# Mutating a minibinder against a putative transcriptional regulator

The target is a putative transcriptional regulator, or possibly one domain of it. The binder is a helical miniprotein of 76 residues.

Target sequence: MPPKNKDYYTISELAEELDISTRTIRYYEEIGLLSPQRTPGNHRIFTKKDRARLKIILRGKRLGFTLEEIKQILDMYEVSEPEQIRLTLKLADEKLKQIEDRLHDLKILKEELLDLIERLSRRLNELESTKGDSGVRSET

Starting binder: MTILEAFREALADYDRAGIPFGELHFFTVASDLIDEVLAAEGEDGDDDDDARIARRRELMDLLFPEFLEYRRRKAQ

Here is the predicted structure of the unmutated complex.
């Protein structure tokens, strides 16, 4: 679908498009991740470049990077492509190790829950089979 | 519209806007497009995680050479 050749976006338009709150976008401005311009009426106005940068930020968060890590990567991106790539690779390798550790822990947690479910299911069946008989009728 | 056509349209949009299209933009745009393709294909009821991972890689392998060629042309 061809765009309407939109050169500028309001904060509400970006929030709706990207399914985030306007508070989130304002917070990214507050911490220096975004630097939108202001209209004469003092409203934020976002360019296509600002929108592209916001999308990069959101993808980085999806991958589990912190906002500080994303800021470091983006600041380096403006200075040196090789150095930005080196930084991104270093941070990505650290994140991968964290993910691998989390996967191991989650596998163990899954097995603990399966064991708990099995034991409680057996106990419930025992209670409903024997206590139901005792609680429903008095033996004469 | 194929994923290649959508990607080439994105490149053209960045060119018209004067926005340099680097590796962070590539990864973001490509991942968004691939997410859309995988969501549509997942509606067929295929829940094989290995197949979805392989499909994502296949689509990335399709788009990355286009990005490299674009960068090559822009460096000239």
């Amino acid at each position: 679908m061809p765009p309407k050749n939109k050169d500028y976006y309001t904060i509400s338009e970006l929030a709706e498009e990207l399914d985030i709150s306007t508070r989130t976008i304002r917070y990214y401005e507050e911490i220096g991740l975004l630097s939108p311009q202001r209209t004469p009426g003092n409203h934020r106005i976002f360019t296509k470049k600002d929108r592209a940068r916001l999308k990069i930020i959101l993808r980085g968060k999806r991958l589990g990077f912190t906002l500080e890590e994303i800021k470091q990567i983006l600041d380096m991106y403006e200075v040196s492509e090789p150095e930005q790539i080196r930084l991104t690779l270093k941070l990505a390798d650290e994140k991968l190790k964290q993910i691998e550790d989390r996967l191991h822990d989650l596998k163990i947690l899954k097995e603990e829950l399966l064991d708990l479910i099995e034991r409680l299911s057996r106990r419930l069946n025992e209670l409903e089979s024997t206590k139901g008989d005792s609680g429903v009728r008095s033996e004469t | 519209m194929t994923i290649l056509e959508a990607f080439r349209e994105a490149l053209a949009d960045y060119d018209r806007a004067g926005i340099p299209f680097g590796e962070l933009h590539f990864f973001t745009v490509a991942s968004d497009l691939i997410d859309e393709v995988l969501a549509a294909e997942g509606e067929d009821g295929d829940d094989d995680d290995d197949a979805r991972i392989a499909r994502r890689r296949e689509l990335m392998d399709l788009l990355f050479p286009e990005f490299l060629e674009y960068r090559r042309r822009k460096a000239q």

The site is mostly helical. On the target, Lys48, Lys49, Lys55, Arg59 and Arg62 supply positive charge, Ala52, Ile56, Leu63, Ile73, Tyr77 and Ile85 offer nonpolar surface, and Glu81, Gln84 and Thr88 add polar groups.

All structures and outcomes here are computed predictions, unverified by experiment. Each round mutates the baseline, meaning the best design so far, and is judged against it.

## Round 1: A17S/T28N

Problem: Binder Ala17, in helix 1, rests against target Lys48, and binder Thr28, in helix 2, against target Lys55 and Ile56. In the model, does A17S/T28N tighten or loosen the complex?

Solution: It loosens the modelled complex. Ser17 only grazes target Lys48. Asn28 hydrogen-bonds to target Arg59 and the Lys55 backbone, but binder Asp35 loses its salt bridge to that arginine. The new bonds may not repay this loss, though neither mutation can be blamed alone.

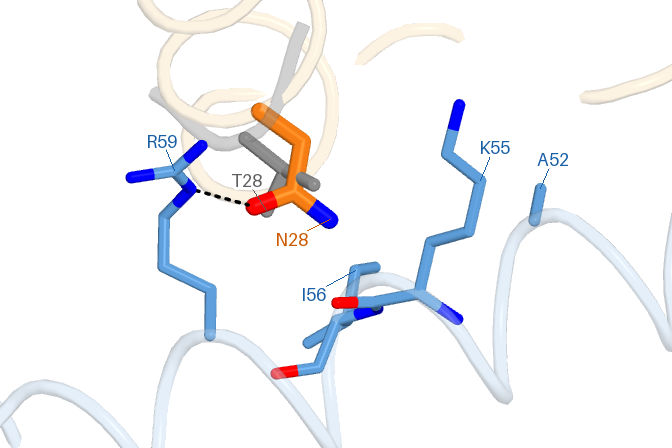
T28N beside target Ala52, Lys55, Ile56 and Arg59, with the old side chain gray, the new one orange and target residues blue. In every panel, a dashed line is a polar contact in that particular model; the text follows the consensus of the predictions, so the two can differ.

## Round 2: L24R

Problem: Binder Leu24, in helix 2, nestles among target Ile56, Ile73, Tyr77 and Gln84. I need predicted binding at least as good as the baseline's. Does L24R clear that bar?

Solution: No, it falls far short. The model cannot place the variant reliably on the target. A long, charged side chain probably suits this largely nonpolar pocket poorly.

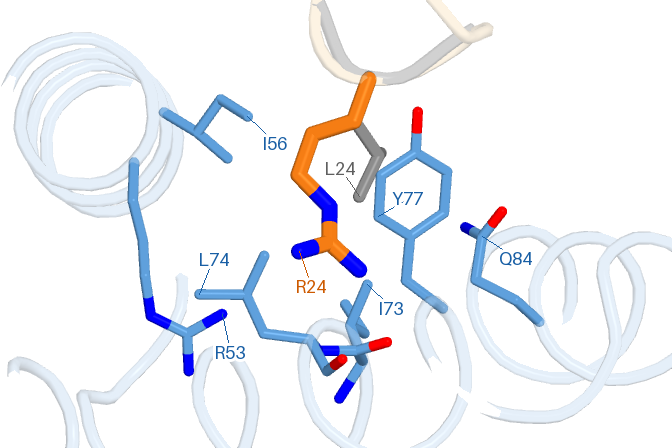
L24R, laid onto the baseline's pose, with target Arg53, Ile56, Ile73, Leu74, Tyr77 and Gln84.

## Round 3: D13E

Problem: Binder Asp13, in helix 1, has no lasting contact with the target. Is D13E worth synthesizing if my goal is tighter binding?

Solution: No, it is predicted to bind worse. The longer Glu13 forms a salt bridge with target Lys48, while the bridge from binder Asp32 to target Lys55 disappears. The exchange may be a poor one.

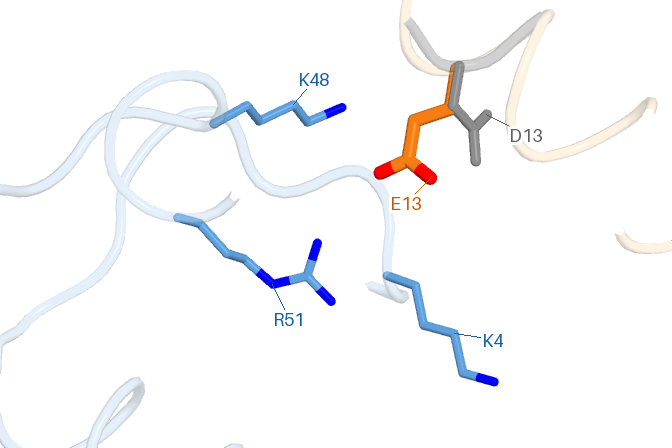
D13E with target Lys4, Lys48 and Arg51.

## Round 4: E9K/Y14R

Problem: In binder helix 1, Glu9 makes no consistent target contact and Tyr14 lies against target Ala52. Explain what E9K/Y14R does to predicted binding.

Solution: It severely impairs predicted binding, and no dependable pose emerges. Both mutations add positive charge facing a lysine-rich site, and one removes an aromatic contact. Either could be responsible.

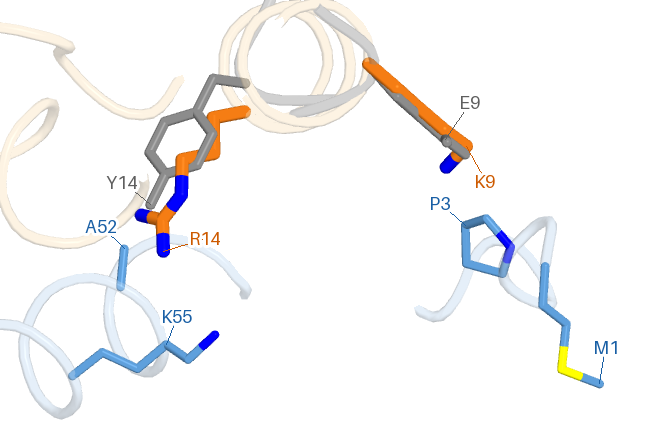
E9K/Y14R, laid onto the baseline's pose, with target Met1, Pro3, Ala52 and Lys55.

## Round 5: R52Q

Problem: Binder Arg52 sits in helix 3, away from the target. Does R52Q tighten or loosen the computed complex?

Solution: It loosens the computed complex greatly, leaving the binder's placement uncertain. Interface contacts do not explain this; the arginine might help hold the binder's own fold.

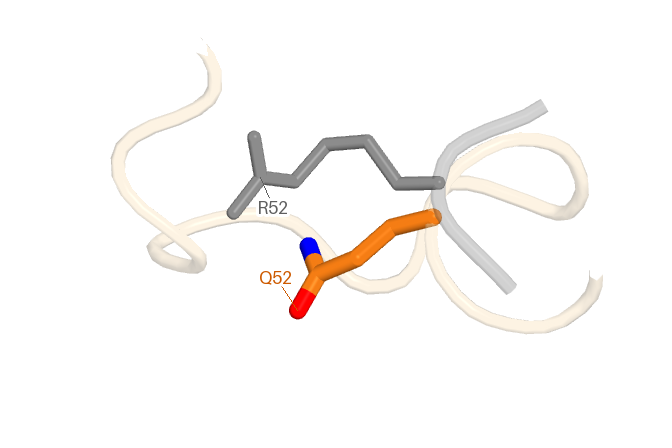
R52Q, laid onto the baseline's pose, with no target residue near enough to draw.

## Round 6: V29I

Problem: Binder Val29, in helix 2, does not regularly touch the target. Does V29I at least match the baseline's predicted binding?

Solution: No, it falls short. Ile29 brushes target Lys55, which loses its salt bridge with binder Asp32. The added bulk may disturb that pairing while offering little packing in return.

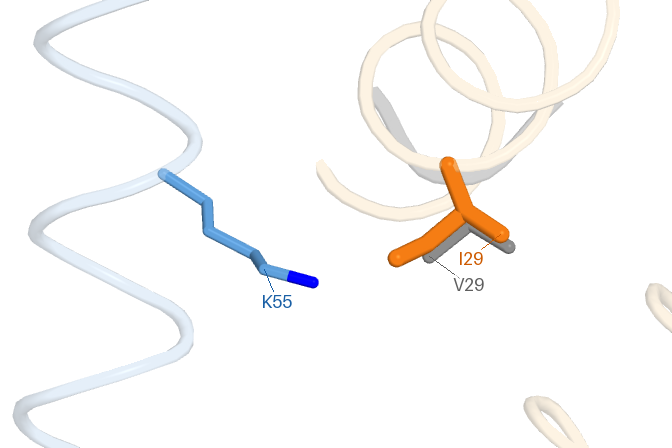
V29I with target Lys55.

## Round 7: E23M

Problem: Binder Glu23, in helix 2, lies against target Glu81 and Ile85, its charge close to the glutamate's. Is E23M worth synthesizing for tighter binding?

Solution: Yes, the prediction says it likely is, and it becomes the baseline. Met23 keeps the contact with target Ile85, although binder Gly22, Leu24 and His25 lose contacts with target Tyr77. Replacing a repelled charge with a flexible nonpolar side chain probably outweighs those losses.

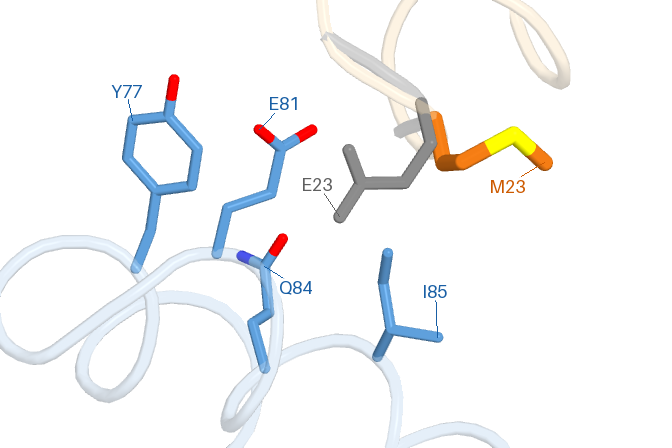
E23M with target Tyr77, Glu81, Gln84 and Ile85.

## Round 8: H25V/D49I

Problem: Binder His25, in helix 2, now leans on target Ile56, while binder Asp49, in helix 3, has no stable target contact. Explain what H25V/D49I does to predicted binding.

Solution: It enhances predicted binding, and both mutations join the baseline. The backbones of binder Val25 and Pro20 hydrogen-bond to target Tyr77, and binder Ile19 trades target Lys48 for Ala52. Ile49 stays off the interface. The smaller valine may let the neighbouring loop settle differently, but the mutations' separate contributions are unknown.

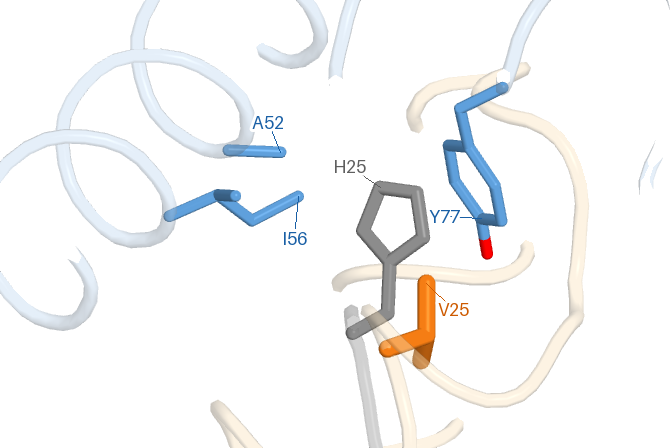
H25V with target Ala52, Ile56 and Tyr77.

## Round 9: Y14V/D35Y

Problem: Binder Tyr14 covers target Ala52, and binder Asp35, in helix 2, forms a salt bridge with target Arg59. In the model, does Y14V/D35Y tighten or loosen the complex?

Solution: It loosens the modelled complex greatly. Neither new side chain holds a target contact, and binder Ser31 also leaves target Arg59. Giving up both aromatic packing and a charge pair is the likely cause, in unknown proportions.

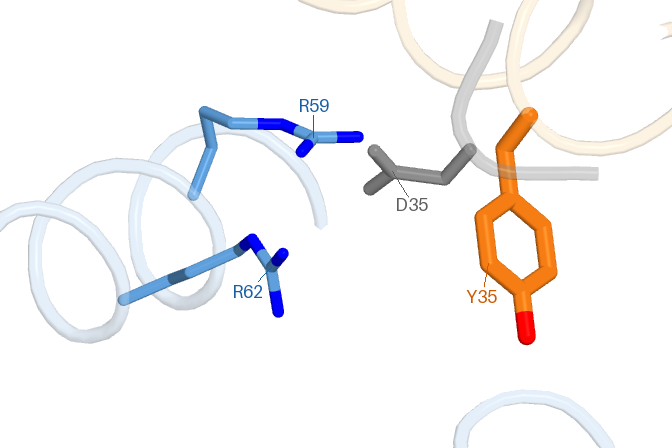
D35Y with target Arg59 and Arg62.

## Round 10: L24E

Problem: Binder Leu24 occupies the pocket of target Ile56, Ile73, Tyr77 and Gln84. I need to equal or beat the baseline's predicted binding. Does L24E clear that bar?

Solution: No, it falls short. Glu24 touches target Ile56 and Leu74 and hydrogen-bonds to Gln84, but the binder's Pro20 and Gly22 backbones release target Tyr77. Together with L24R, this suggests that the pocket disfavors charge of either sign.

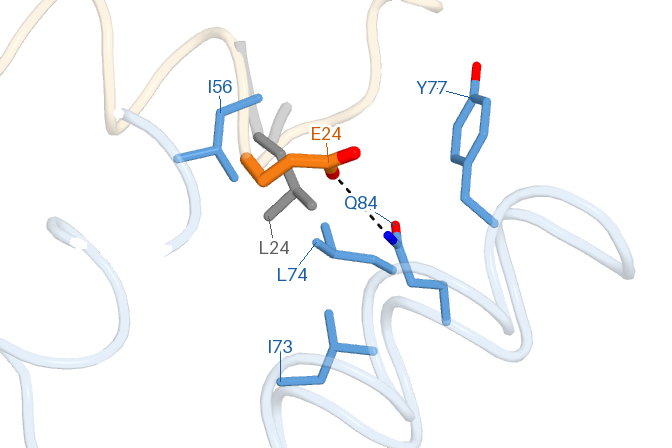
L24E with target Ile56, Ile73, Leu74, Tyr77 and Gln84.

## Round 11: A17H

Problem: Binder Ala17 presents its methyl group to target Lys48. Is A17H worth making if I want tighter binding?

Solution: No, it is expected to bind worse. His17 still meets target Lys48 and adds a hydrogen bond to target Asp7, while binder Asp13 pairs with that lysine. However, binder Met23 loses a backbone hydrogen bond to target Glu81. The larger ring may shift the binder enough to cost contacts elsewhere.

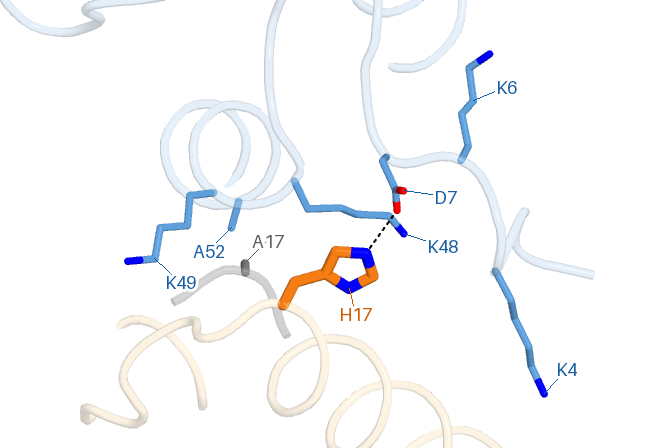
A17H with target Lys4, Lys6, Asp7, Lys48, Lys49 and Ala52.

## Round 12: F21V

Problem: Binder Phe21, in the loop before helix 2, just skims target Tyr77. Explain what F21V does to predicted binding.

Solution: It impairs predicted binding. Val21 touches target Tyr77 just as lightly, so direct contact explains little. Binder Pro20 parts from target Glu78, and binder Met23 from target Glu81, hinting that the phenylalanine shapes the loop.

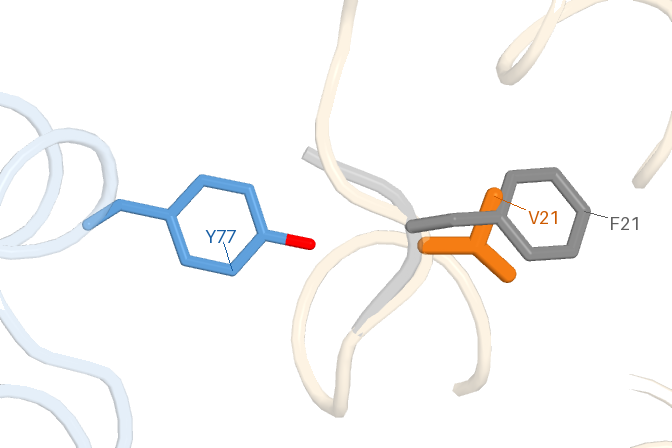
F21V with target Tyr77.

## Round 13: L24I

Problem: Binder Leu24 contacts target Ile56, Ile73, Tyr77 and Gln84. Does L24I tighten or loosen the computed complex?

Solution: It tightens the computed complex and enters the baseline. Ile24 sits against target Ile56, Gln84 and Thr88. Binder Met23 regains target Ile85 and binder Ile19 regains target Lys48, though binder Pro20 loses its hydrogen bond to target Tyr77. Unlike arginine or glutamate, isoleucine keeps the position nonpolar, and its earlier branching probably seats the helix better.

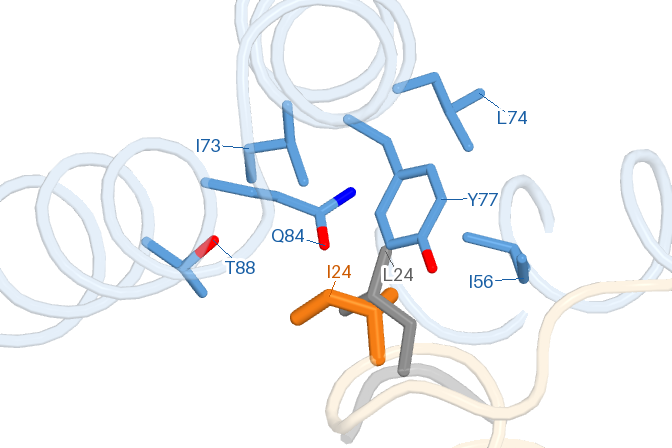
L24I with target Ile56, Ile73, Leu74, Tyr77, Gln84 and Thr88.

## Round 14: F27Q

Problem: Binder Phe27, in helix 2, lies across target Arg59 and Leu63. Does F27Q at least equal the baseline in predicted binding?

Solution: No, it falls short. Gln27 keeps no regular target contact. A polar amide probably cannot replace a hydrophobic ring against the leucine and the arginine's long side chain.

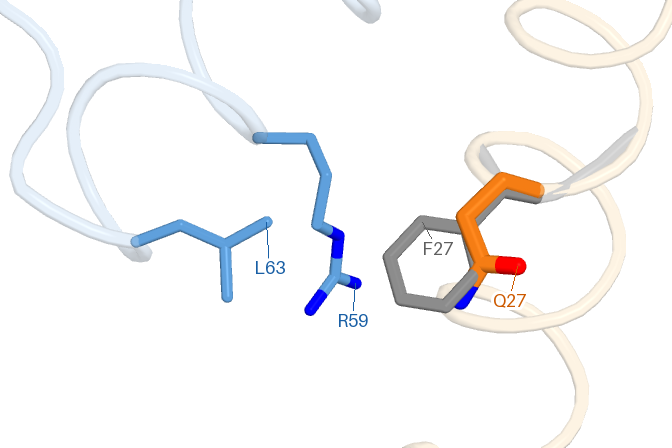
F27Q with target Arg59 and Leu63.

## Round 15: D13N

Problem: Binder Asp13 now lightly touches target Lys4. Is D13N worth synthesizing for tighter binding?

Solution: No, it is predicted to bind much worse. Asn13 has no lasting target contact, and binder Ile19, Met23 and Ile24 leave target Lys48, Ile85 and Thr88, respectively. Losing negative charge near target lysines may matter, but D13E keeps the charge and also does worse, so aspartate's length may count too.

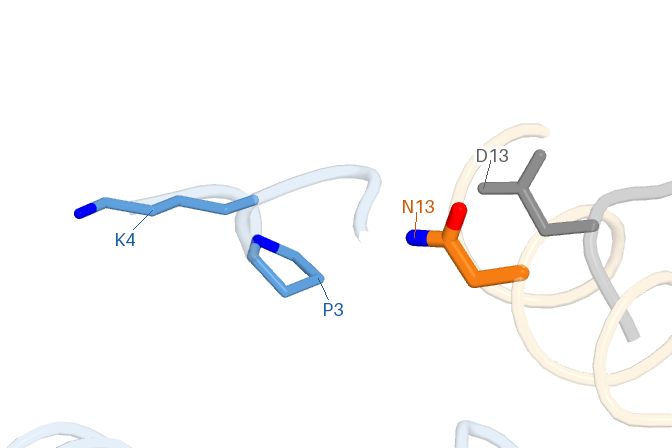
D13N with target Pro3 and Lys4.

## Round 16: D35L

Problem: Binder Asp35 is paired with target Arg59 in a salt bridge. Explain what D35L alone does to predicted binding.

Solution: It severely impairs predicted binding. Leu35 merely grazes target Arg62, and binder Phe27 slips off target Leu63. Consistent with Y14V/D35Y, this arginine-rich patch appears to need an acidic partner.

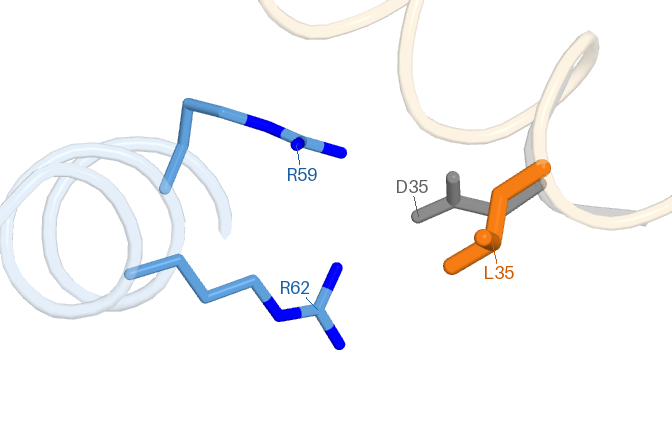
D35L with target Arg59 and Arg62.

## Round 17: M23K

Problem: Binder Met23 rests on target Ile85, and its backbone hydrogen-bonds to target Glu81. In the model, does M23K tighten or loosen the complex?

Solution: It loosens the modelled complex greatly. Despite their opposite charges, Lys23 scarcely reaches target Glu81. The Ile85 contact on the target goes, and binder Ile24 leaves target Thr88. Methionine outperforms both glutamate and lysine, so nonpolar packing probably matters more here than charge pairing.

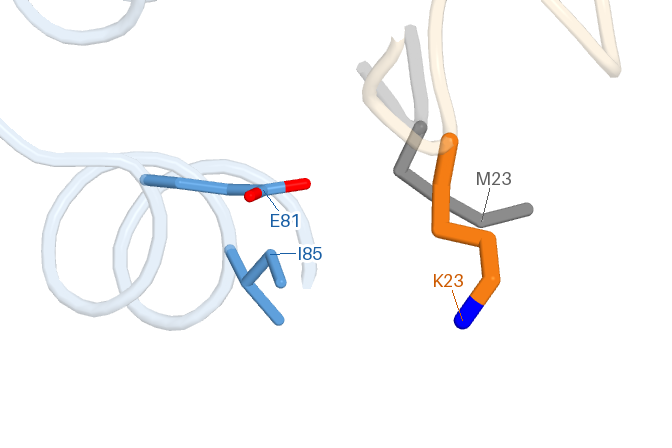
M23K with target Glu81 and Ile85.

## Round 18: F27Y

Problem: Binder Phe27 presses against target Arg59 and Leu63. I need predicted binding no weaker than the baseline's. Does F27Y clear that bar?

Solution: No, it falls short. Tyr27 retains both contacts, but binder Ile19, Met23 and Ile24 lose target Lys48, Ile85 and Thr88, respectively. The hydroxyl may nudge the helix aside. Together with F27Q, this points to a preference for a wholly nonpolar ring.

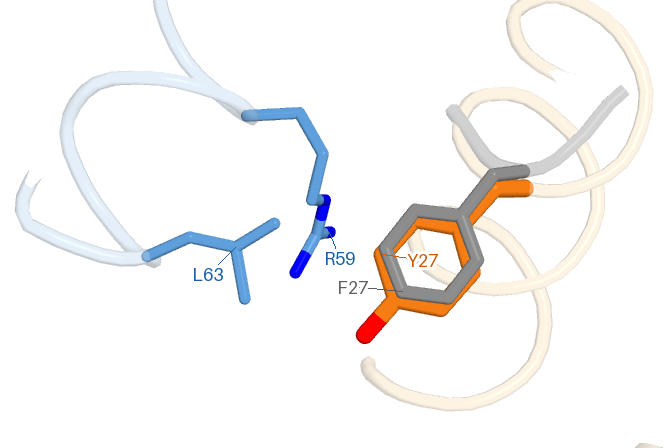
F27Y with target Arg59 and Leu63.

## The resulting design

The best design is the baseline from round 13, carrying E23M/L24I/H25V/D49I. It is predicted to bind far better than the starting binder, with a confidently modelled interface.

Final binder: MTILEAFREALADYDRAGIPFGMIVFFTVASDLIDEVLAAEGEDGDDDIDARIARRRELMDLLFPEFLEYRRRKAQ

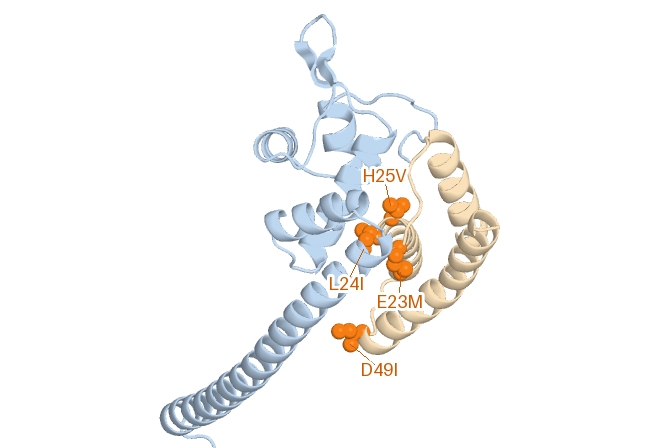
The whole final complex, with the target pale blue, the binder pale orange and the side chains that differ from the start as orange spheres.

## What this target wants

The predictions favor an interface carried mainly by binder helix 2. They prefer nonpolar side chains at binder positions 23, 24 and 27: methionine against target Ile85, isoleucine against target Ile56, Gln84 and Thr88, and phenylalanine against target Arg59 and Leu63. Binder Val25 and Ile49 are favored as a pair.

Further along, the predictions favor acidic residues facing target Arg59. Binder Asp32 and Asp35 both bridge to it, and removing Asp35 is very costly. Binder Thr28 and Ser31 add packing nearby, and binder Arg71 pairs with target Glu81. At the other edge, binder Tyr14, a small Ala17 and Ile19 cover target Lys48, Lys49 and Ala52.

The predictions argue against charge at binder positions 23 and 24, polar groups at 27, and extra bulk at 17 or 29. They also favor keeping binder Asp13, Phe21 and Arg52, which matter despite little or no direct contact. A new salt bridge or hydrogen bond is no guarantee of better predicted binding, since it often comes with the loss of an existing one.